# Side-chain edits in a minibinder against a hemerythrin

The chosen site on this Spirochaetota hemerythrin poses a problem of mixed chemistry. Its helices expose nonpolar side chains among acidic and basic ones, so a binder must cover greasy surface without burying charges unpaired. All structures and binding effects here are predictions, and none of the binders has been made or assayed.

Target sequence: MPIFEWDKDFEVTVETFNEQHRYLVSLINNLYNEMKAGKGSAYMEKLLDELVVYAASHFQNEEEMMDKHQFPELEIHRNEHENFKSRLKELCKNYYNKKSKLEIETFQFLKNWLSRHILGLDQKYSEFFRGKL

Starting binder: MIFVFILEWFYPDYELEEVGEFDGDEFTIKARSKENPNKILYLYVKPENESGGRSRLTVRKIIIVNGKERVRDITVPFLRFDDDDDDQ

Co-folded model of the target and the binder:
């Protein structure tokens, strides 16, 4: 049973970004379910690898689209993307150093990111792009 | 290429040894662990177009320790800008 179900509140006006956001939601749900099963720690390497690829691809796509259409708040988004990448870098380093309970820390990070970024900040570019694409 | 920065940012234990580029969109990275020279990381990055106009990015991560391979494939939805109107 997923903790987060995709609904219209997540939707933005760029369908590929919806697909990428659904991918992130699926990663969060998978982590939660593995934690409930007592397997959160064992799942962490797979999750971090997937988050790295997500961040590298999705943020590039968003920033390129925002830049192409001269979105006024591009730098605010870029800064939030850099904050995510810096936090993910710490999580990867902590995983390499075998820090315990990393799955709890990672889940809280991703939950806050989903709320702050996708449900909040990304909606601003979605509104900006309405009728322009 | 954005994925060269991924090695430095997210796999800091590894030092880049080689980058192989293919058709300009597909590439490989070879890196070696700073702490264990017998531990090698390969990343194979391949953007792909799928039927129906969708694109994806496939990354194959291979870690080799003493000849033993661990492989992980990651596929994500991806946006390719093949129609490059801005360069006109």
């Amino acid at each position: 049973m997923p903790i987060f179900e995709w609904d219209k509140d997540f939707e933005v006006t760029v369908e590929t970004f919806n697909e990428q956001h659904r991918y992130l939601v699926s990663l969060i749900n998978n982590l939660y379910n593995e934690m409930k099963a007592g397997k959160g720690s064992a799942y962490m390497e797979k999750l971090l690898d997937e988050l790295v690829v997500y961040a590298a691809s999705h943020f590039q796509n968003e920033e390129e689209m925002m830049d192409k259409h001269q979105f006024p708040e591009l730098e605010i988004h870029r800064n939030e993307h850099e904050n995510f990448k810096s936090r993910l870098k710490e999580l990867c380093k902590n995983y390499y150093n075998k820090k315990s309970k990393l799955e709890i820390e990672t889940f809280q990070f991703l939950k806050n990111w989903l709320s702050r970024h996708i449900l909040g900040l990304d909606q601003k570019y979605s509104e900006f792009f309405r009728g322009k694409l | 290429m954005i994925f060269v920065f991924i090695l430095e940012w997210f796999y800091p234990d590894y030092e880049l040894e080689e980058v192989g580029e293919f058709d300009g969109d597909e590439f490989t990275i070879k890196a070696r662990s700073k702490e264990n020279p017998n531990k090698i990381l390969y990343l194979y990055v391949k953007p792909e177009n799928e039927s129906g106009g969708r694109s994806r990015l496939t990354v194959r991560k291979i870690i080799i320790v003493n000849g033993k391979e661990r492989v992980r494939d990651i596929t994500v939805p991806f946006l390719r800008f093949d129609d490059d109107d801005d360069d006109q």

The 88-residue minibinder meets the target mainly through its first helix, its fourth and fifth strands and the loop that follows them. Each mutant is built on, and compared with, the best design so far. Residues belong to the binder unless assigned to the target.

## Mutant 1

With Phe3Pro/Phe5Asp/Pro12Asp/Asp84Ile, computed binding goes up sharply. None of the replaced residues had a steady contact. Now Asp5 in the helix forms a salt bridge with target Lys85, Asp12 just beyond it pairs with target Lys89, and Ile84 in the terminal loop rests on target Met65. Pro3 makes no lasting contact. Matching charges probably helps, although no edit is isolated. All four are carried forward.

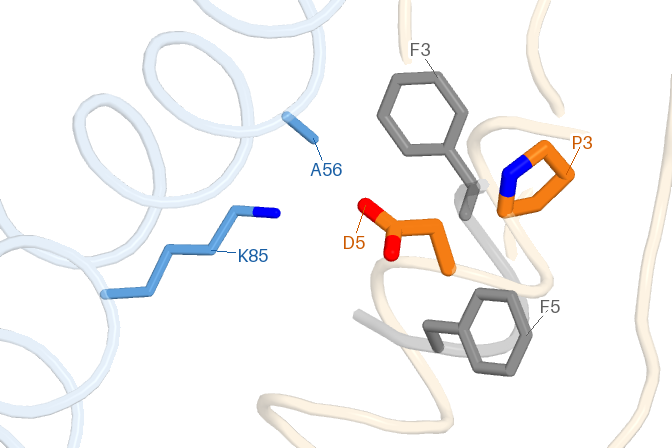
Phe5Asp and Phe3Pro with target Ala56 and Lys85; old side chains are gray, new ones orange and target residues blue. Throughout, dashed lines are the polar contacts of just the one model drawn; only those that persist from model to model count as bonds in the text.

## Mutant 2

Phe10Trp/Arg54Met/Lys61Tyr/Val76Ala sends computed binding far down. The binder shifts, although Trp10 keeps the helix's contacts with target Val52, Lys89 and Cys92. On the strands, Tyr61 cannot replace the lysine's salt bridge to target Asp49, Ala76 loses target Tyr23 and Val53, and Met54 gives up a faint contact with target Glu19. These strand losses plausibly outweigh anything the larger ring adds.

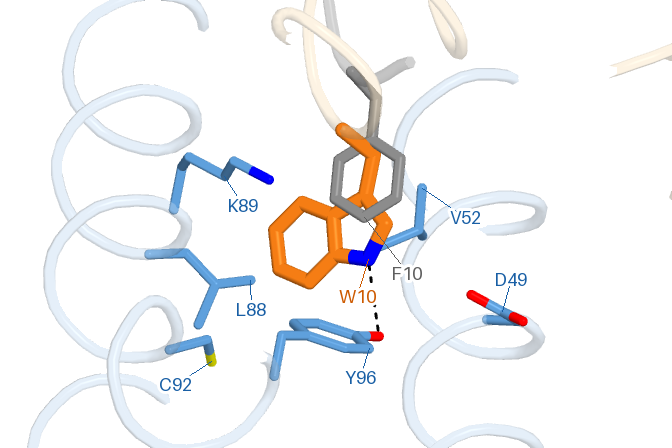
Phe10Trp with target Val52, Leu88, Lys89 and Cys92.

## Mutant 3

Ile6Leu/Phe78Tyr/Asp87Gln leaves computed binding essentially unchanged. Leu6 covers target Val52 and Ala56 as isoleucine did. In the loop, Tyr78 stays against target Ser57 and Asn61 and adds a hydrogen bond to target Gln60, while Gln87 reaches target Thr16 and Met65. The added contacts bring no net benefit, and the edits are not kept.

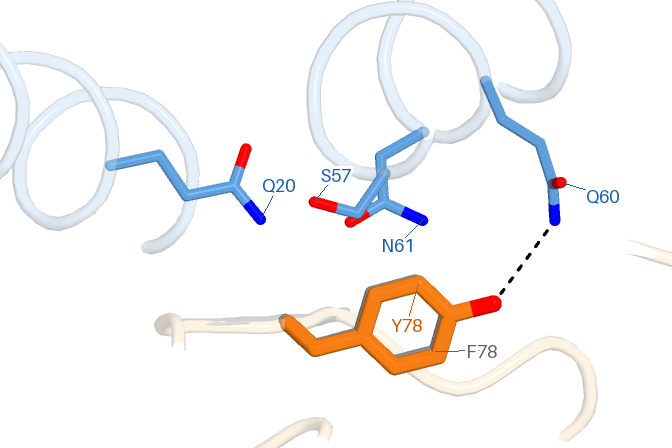
Phe78Tyr with target Ser57, Gln60 and Asn61.

## Mutant 4

For Lys61Glu/Arg72Leu/Phe78Tyr/Phe81Leu, computed binding goes down steeply. No reliable binding mode emerges, so only the old contacts offer clues. Lys61 and Arg72, on neighboring strands, both paired with target Asp49. Reversing one charge and removing the other probably leaves acid facing acid.

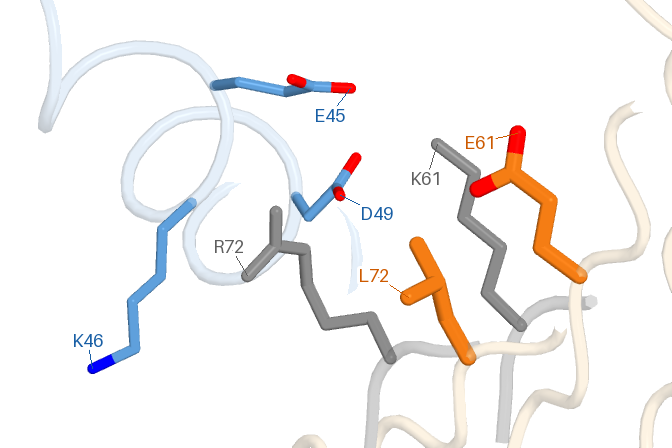
Arg72Leu and Lys61Glu, overlaid on the earlier pose, with target Glu45, Lys46 and Asp49.

## Mutant 5

Computed binding goes down markedly with Ile6Ser/Asp12Thr/Val59Ile/Phe81Met. The pose moves, and the small, polar Ser6 no longer covers target Val52. Neutral Thr12 loses the salt bridge to target Lys89. Met81 keeps target Met65 but leaves target Glu64 and Lys68, while Ile59 still meets target Val53. Losses in both packing and charge pairing may contribute.

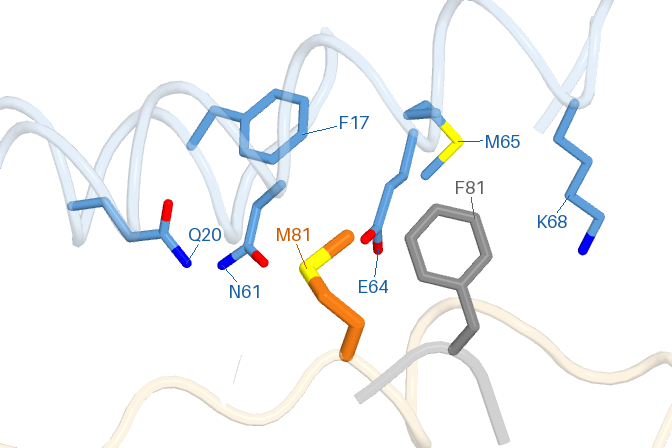
Phe81Met with target Asn61, Glu64, Met65 and Lys68.

## Mutant 6

Ile6Trp/Arg72Leu/Phe78Trp brings computed binding down. In an altered pose, Trp6 retains target Ala56 but not target Val52, and Trp78 loses the phenylalanine's hold on target Ser57 and Asn61. Leu72 touches target Asp49 without offsetting its charge. The indoles may be too bulky for these positions.

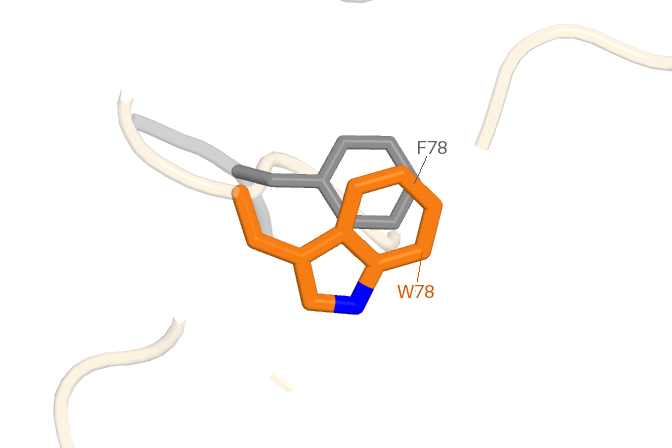
Phe78Trp, with the old binder overlaid on the new pose and no target residue near enough to draw.

## Mutant 7

A large drop in computed binding follows Ile6Leu/Trp9Phe/Thr75Gly/Phe78Leu. Trp9, in the helix, lay against target Ala55 and Lys85, with a backbone hydrogen bond to target Lys89. As the binder shifts, Phe9 keeps only target Lys85 from that set, and Leu78 merely grazes target Ser57. Leu6 still covers target Val52, and position 75 remains marginal. Shrinking the aromatic residues is a plausible cause.

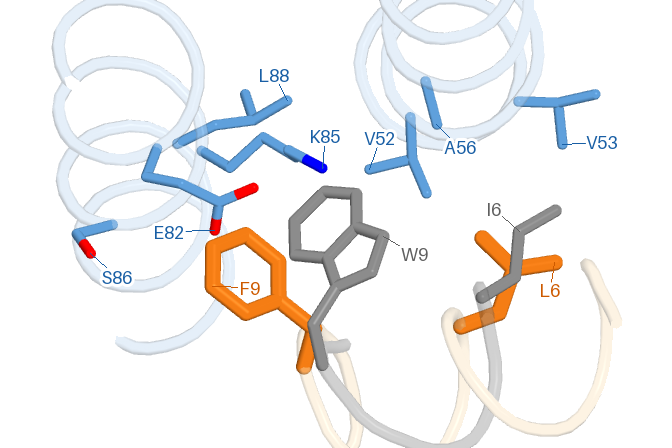
Trp9Phe and Ile6Leu with target Val52, Val53, Ala56, Lys85 and Ser86.

## Mutant 8

Under Ile2Leu/Tyr11Phe/Arg72Lys, computed binding goes far down. Lys72 preserves the salt bridge to target Asp49 but not the arginine's packing against target Lys46. Phe11 loses a slight contact with target Asp49. The helix moves, with Leu2 trading target Gln60 for Ala56 and Ile6 losing its partners. Which of these conservative edits causes the shift is unclear.

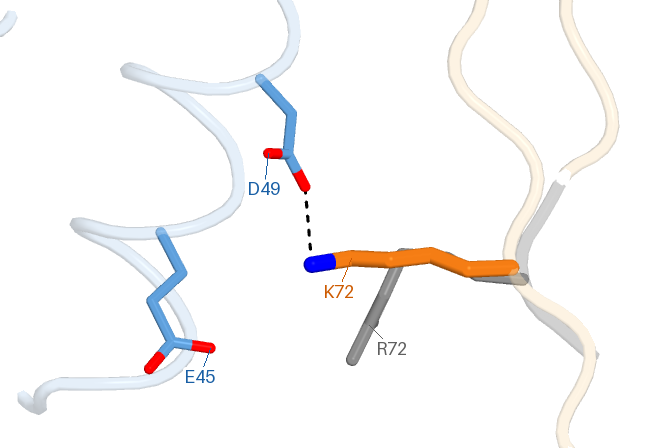
Arg72Lys with target Glu45 and Asp49, the old binder overlaid on the new pose.

## Mutant 9

Phe10Val/Arg72Gln/Ile74Leu/Phe81Leu lowers computed binding greatly. The binder cannot be placed with confidence. Valine is probably too short to span target Val52, Lys89 and Cys92 as Phe10 did, and glutamine lacks the charge that paired with target Asp49. Packing by Ile74 on target Val53 and by Phe81 on target Met65 may also suffer.

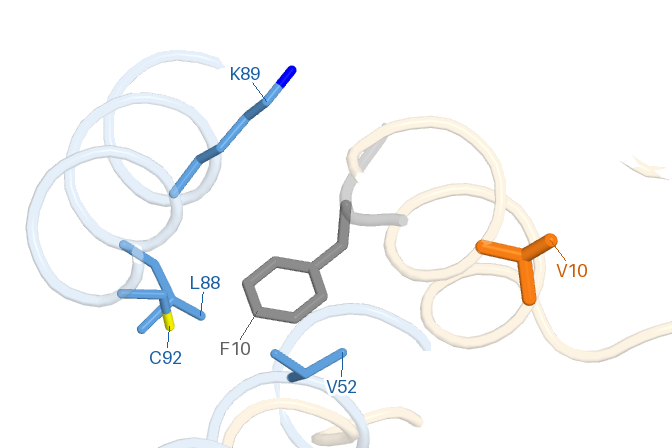
Phe10Val, overlaid on the earlier pose, with target Val52, Leu88, Lys89 and Cys92.

## Mutant 10

Computed binding goes down with Ile2Pro/Lys61Gln/Asp85Ala. Pro2 only brushes target Gln60, where isoleucine covered target Ser57 and Gln60, and Ala85 loses a slight contact with target Lys68. Gln61 gives up the salt bridge to target Asp49. Arg70 picks up that acid, which may soften the loss.

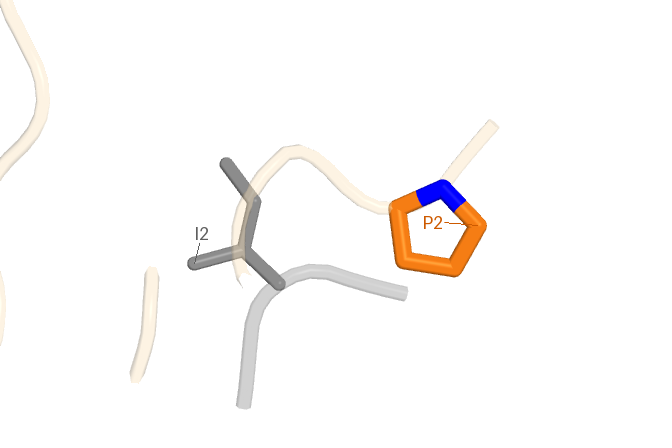
Ile2Pro, with the old binder overlaid on the new pose and no target residue within drawing range.

## Mutant 11

Ile2Leu/Trp9Met/Phe27Glu/Val76Met takes computed binding down by a wide margin. In a shifted pose, Leu2 meets target Ala56 and Ser57, and Met76 adds target Tyr54 to the valine's contacts. Met9, however, holds only target Lys85. Losing the indole may be costly, though Glu27 could disturb the binder's own sheet without touching the target.

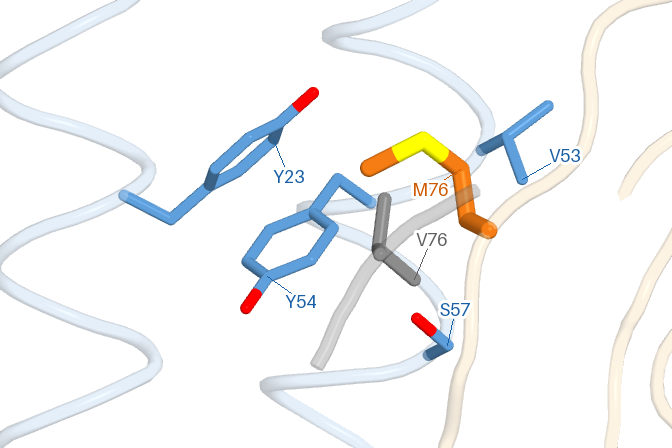
Val76Met with target Tyr23, Val53 and Tyr54.

## Mutant 12

With Ile2Leu/Asp12Ser/Arg54Gln/Leu57Glu, computed binding goes down heavily. Ser12 offers target Lys89 a hydrogen bond in place of a salt bridge. On the fourth strand, Gln54 and Glu57 lose light contacts with target Glu19 and Ser57, respectively. The binder moves, leaving Leu2 and Ile6 largely disengaged. Weaker charge pairing may be partly responsible.

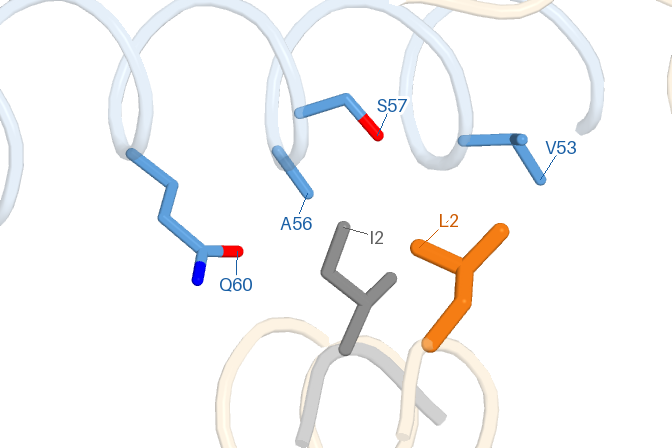
Ile2Leu with target Val53, Ala56, Ser57 and Gln60.

## Mutant 13

Tyr11Arg/Leu57Ser/Leu79Asn produces a steep fall in computed binding. No dependable pose is found. Tyr11 and Leu57 were peripheral, but Leu79 in the loop lay against target Thr16, Phe17 and Asn61. A polar amide probably suits this partly nonpolar patch poorly.

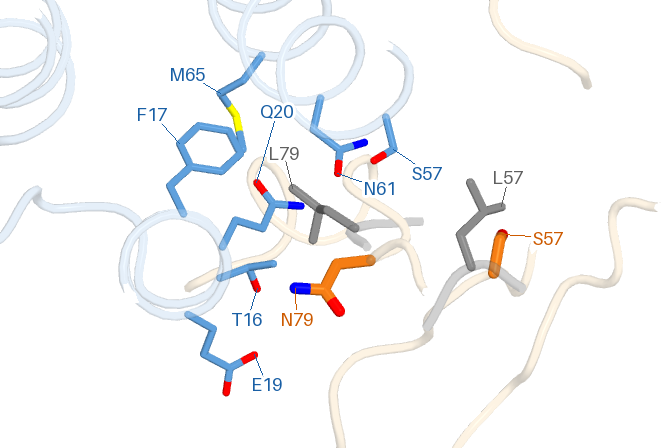
Leu79Asn and Leu57Ser, overlaid on the earlier pose, with target Thr16, Phe17, Ser57 and Asn61.

## Mutant 14

Computed binding again goes far down with Asp5Glu/Val59Ala/Lys61Ala/Phe81Leu. The pose is uncertain. Glu5 retains the charge that faced target Lys85, but the alanines cut back the side chains that met target Val53 and Asp49. Leu81 removes the ring that spanned target Glu64, Met65 and Lys68. Several truncations probably act together.

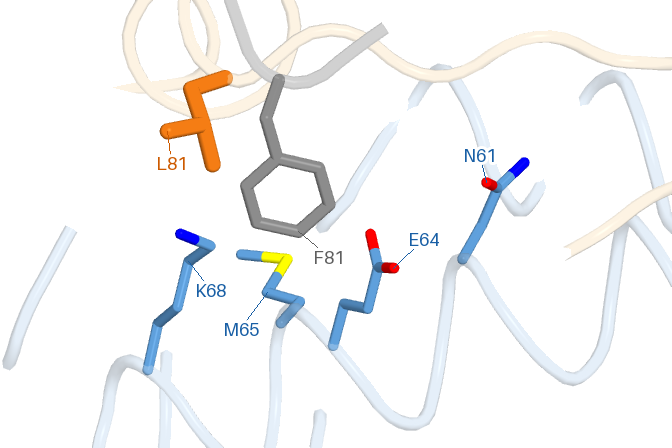
Phe81Leu with target Asn61, Glu64, Met65 and Lys68.

## Mutant 15

For Trp9Phe/Phe22Ile/Val76Met, computed binding goes down substantially. Phe9 keeps target Lys85 but loses target Ala55 and the backbone hydrogen bond to target Lys89. Met76 exchanges target Tyr23 for Tyr54, and position 22 stays outside the interface. Suspicion again falls on the missing tryptophan, although an effect on the fold remains possible.

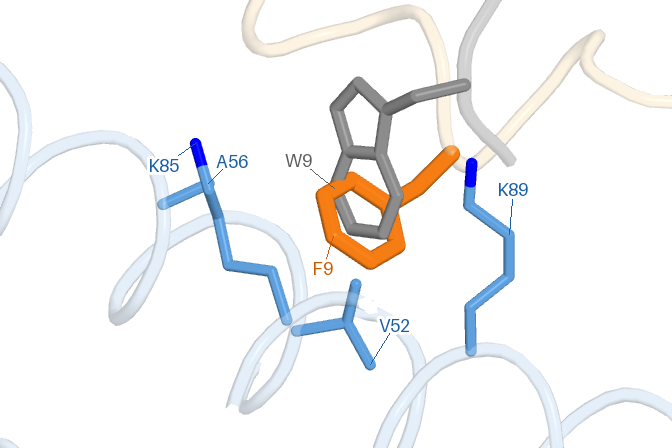
Trp9Phe with target Val52, Ala56, Lys85 and Lys89, the old binder overlaid on the new pose.

## Mutant 16

Trp9Phe/Val59His/Arg70Asn/Phe78Tyr drives computed binding far down. The binder's placement is unreliable. Besides removing the indole, the edits put a bulkier, polar histidine where Val59 met target Val53 and remove the charge that paired Arg70 with target Glu45. Any of these could contribute.

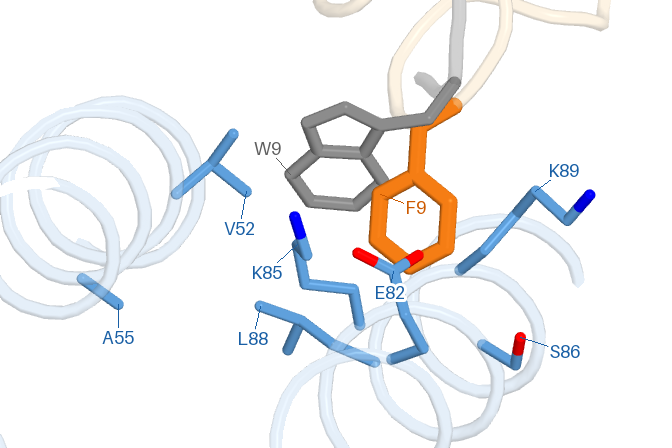
Trp9Phe with target Val52, Ala55, Lys85, Leu88 and Lys89.

## Mutant 17

With Ile2Leu/Val76Met/Phe78Tyr, computed binding goes up. Leu2 moves from target Gln60 to Ala56 while keeping Ser57. The longer Met76 reaches target Tyr54 as well as Tyr23 and Val53, and Tyr78 preserves the phenylalanine's contacts. Trp9 gains a hydrogen bond to the backbone of target Lys85.

Each edit also appeared in mutants that fared poorly, so context matters. Mutant 11 shared Leu2 and Met76 but replaced Trp9 and Phe27, which suggests that the broader packing pays only when the rest of the binder holds. All three edits are carried forward.

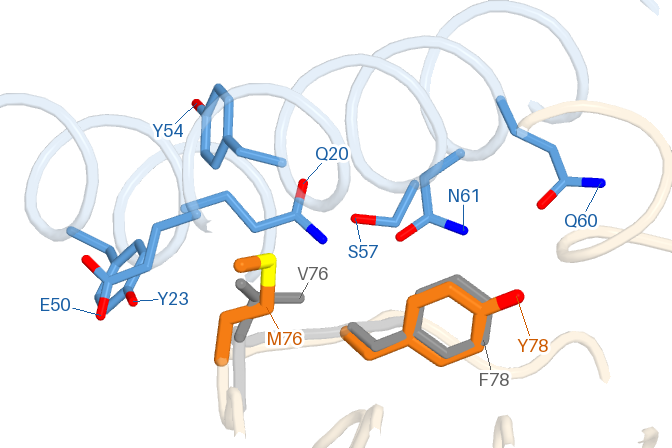
Phe78Tyr and Val76Met with target Tyr23, Tyr54, Ser57 and Asn61.

## Mutant 18

Val4Asn/Ile6Leu/Trp9Leu brings computed binding down. Trp9 now lies against target Val52, Ala55, Lys85 and Leu88, whereas Leu9 retains only target Lys85 and has no ring NH to donate a hydrogen bond. Leu6 sits loosely near target Val52 and Ala56, and position 4 makes no contact in either form.

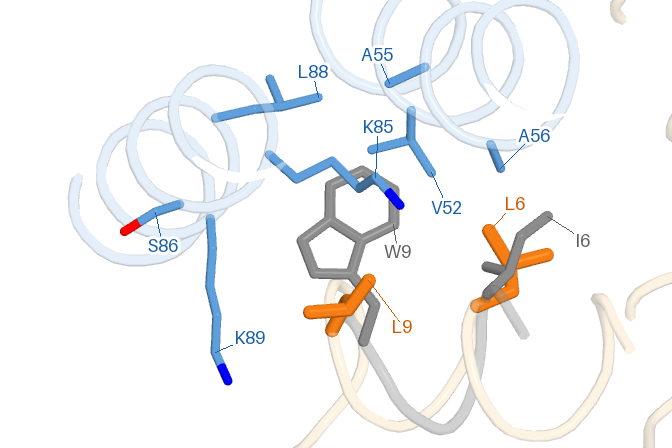
Trp9Leu and Ile6Leu with target Val52, Ala55, Ala56, Lys85 and Leu88.

## Mutant 19

Computed binding also goes down with Ile6Leu/Trp9Leu/Asp87Gln. Here Leu9 reaches target Val52, Ala56, Lys85 and Lys89, but the tryptophan's hydrogen bonds are gone. Leu6 is again loose, and Gln87 finds no partner. Because Ile6Leu and Asp87Gln were tolerated in mutant 3, albeit on an earlier background, Trp9Leu is the likeliest cause.

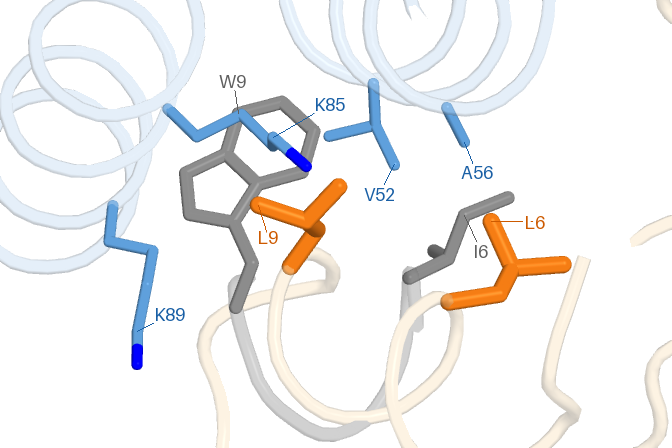
Trp9Leu and Ile6Leu with target Val52, Ala56, Lys85 and Lys89, the old binder overlaid on the new pose.

## The best design

Mutant 17 is the best overall, combining Phe3Pro/Phe5Asp/Pro12Asp/Asp84Ile with Ile2Leu/Val76Met/Phe78Tyr. Its computed binding is far above that of the starting binder, and its interface is predicted with confidence. The contacts first made by Asp5 and Ile84 are not among its steady ones.

Final binder: MLPVDILEWFYDDYELEEVGEFDGDEFTIKARSKENPNKILYLYVKPENESGGRSRLTVRKIIIVNGKERVRDITMPYLRFDDIDDDQ

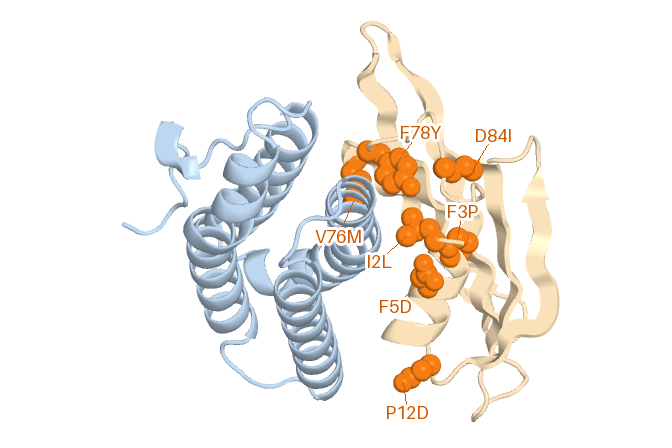
The final complex, with the target in pale blue, the binder in pale orange and side chains that differ from the start as orange spheres.

## What the predictions favor at this site

In the helix, the predictions favor large aromatics. Trp9 supplies a broad face and a hydrogen bond donor near target Lys85, and every mutant replacing it lost computed binding. Phe10 covers target Val52 and Cys92, supported by aliphatic residues at positions 2 and 6 near target Ala56.

Charges are best matched locally: Asp12 to target Lys89, Lys61 and Arg72 to target Asp49, Arg70 to target Glu45, and Arg54 to target Glu19.

The strands and loop call for nonpolar coverage. Val59, Ile74 and Met76 surround target Val53, Pro77 meets target Tyr23, and Leu79 meets target Phe17. Phenylalanine or tyrosine suits position 78, and Phe81 lies over target Met65.

The predictions argue against neutralizing the paired charges, making the packing residues small or polar, and placing tryptophan at position 6 or 78. Because edits always came in groups, each positional preference remains an inference.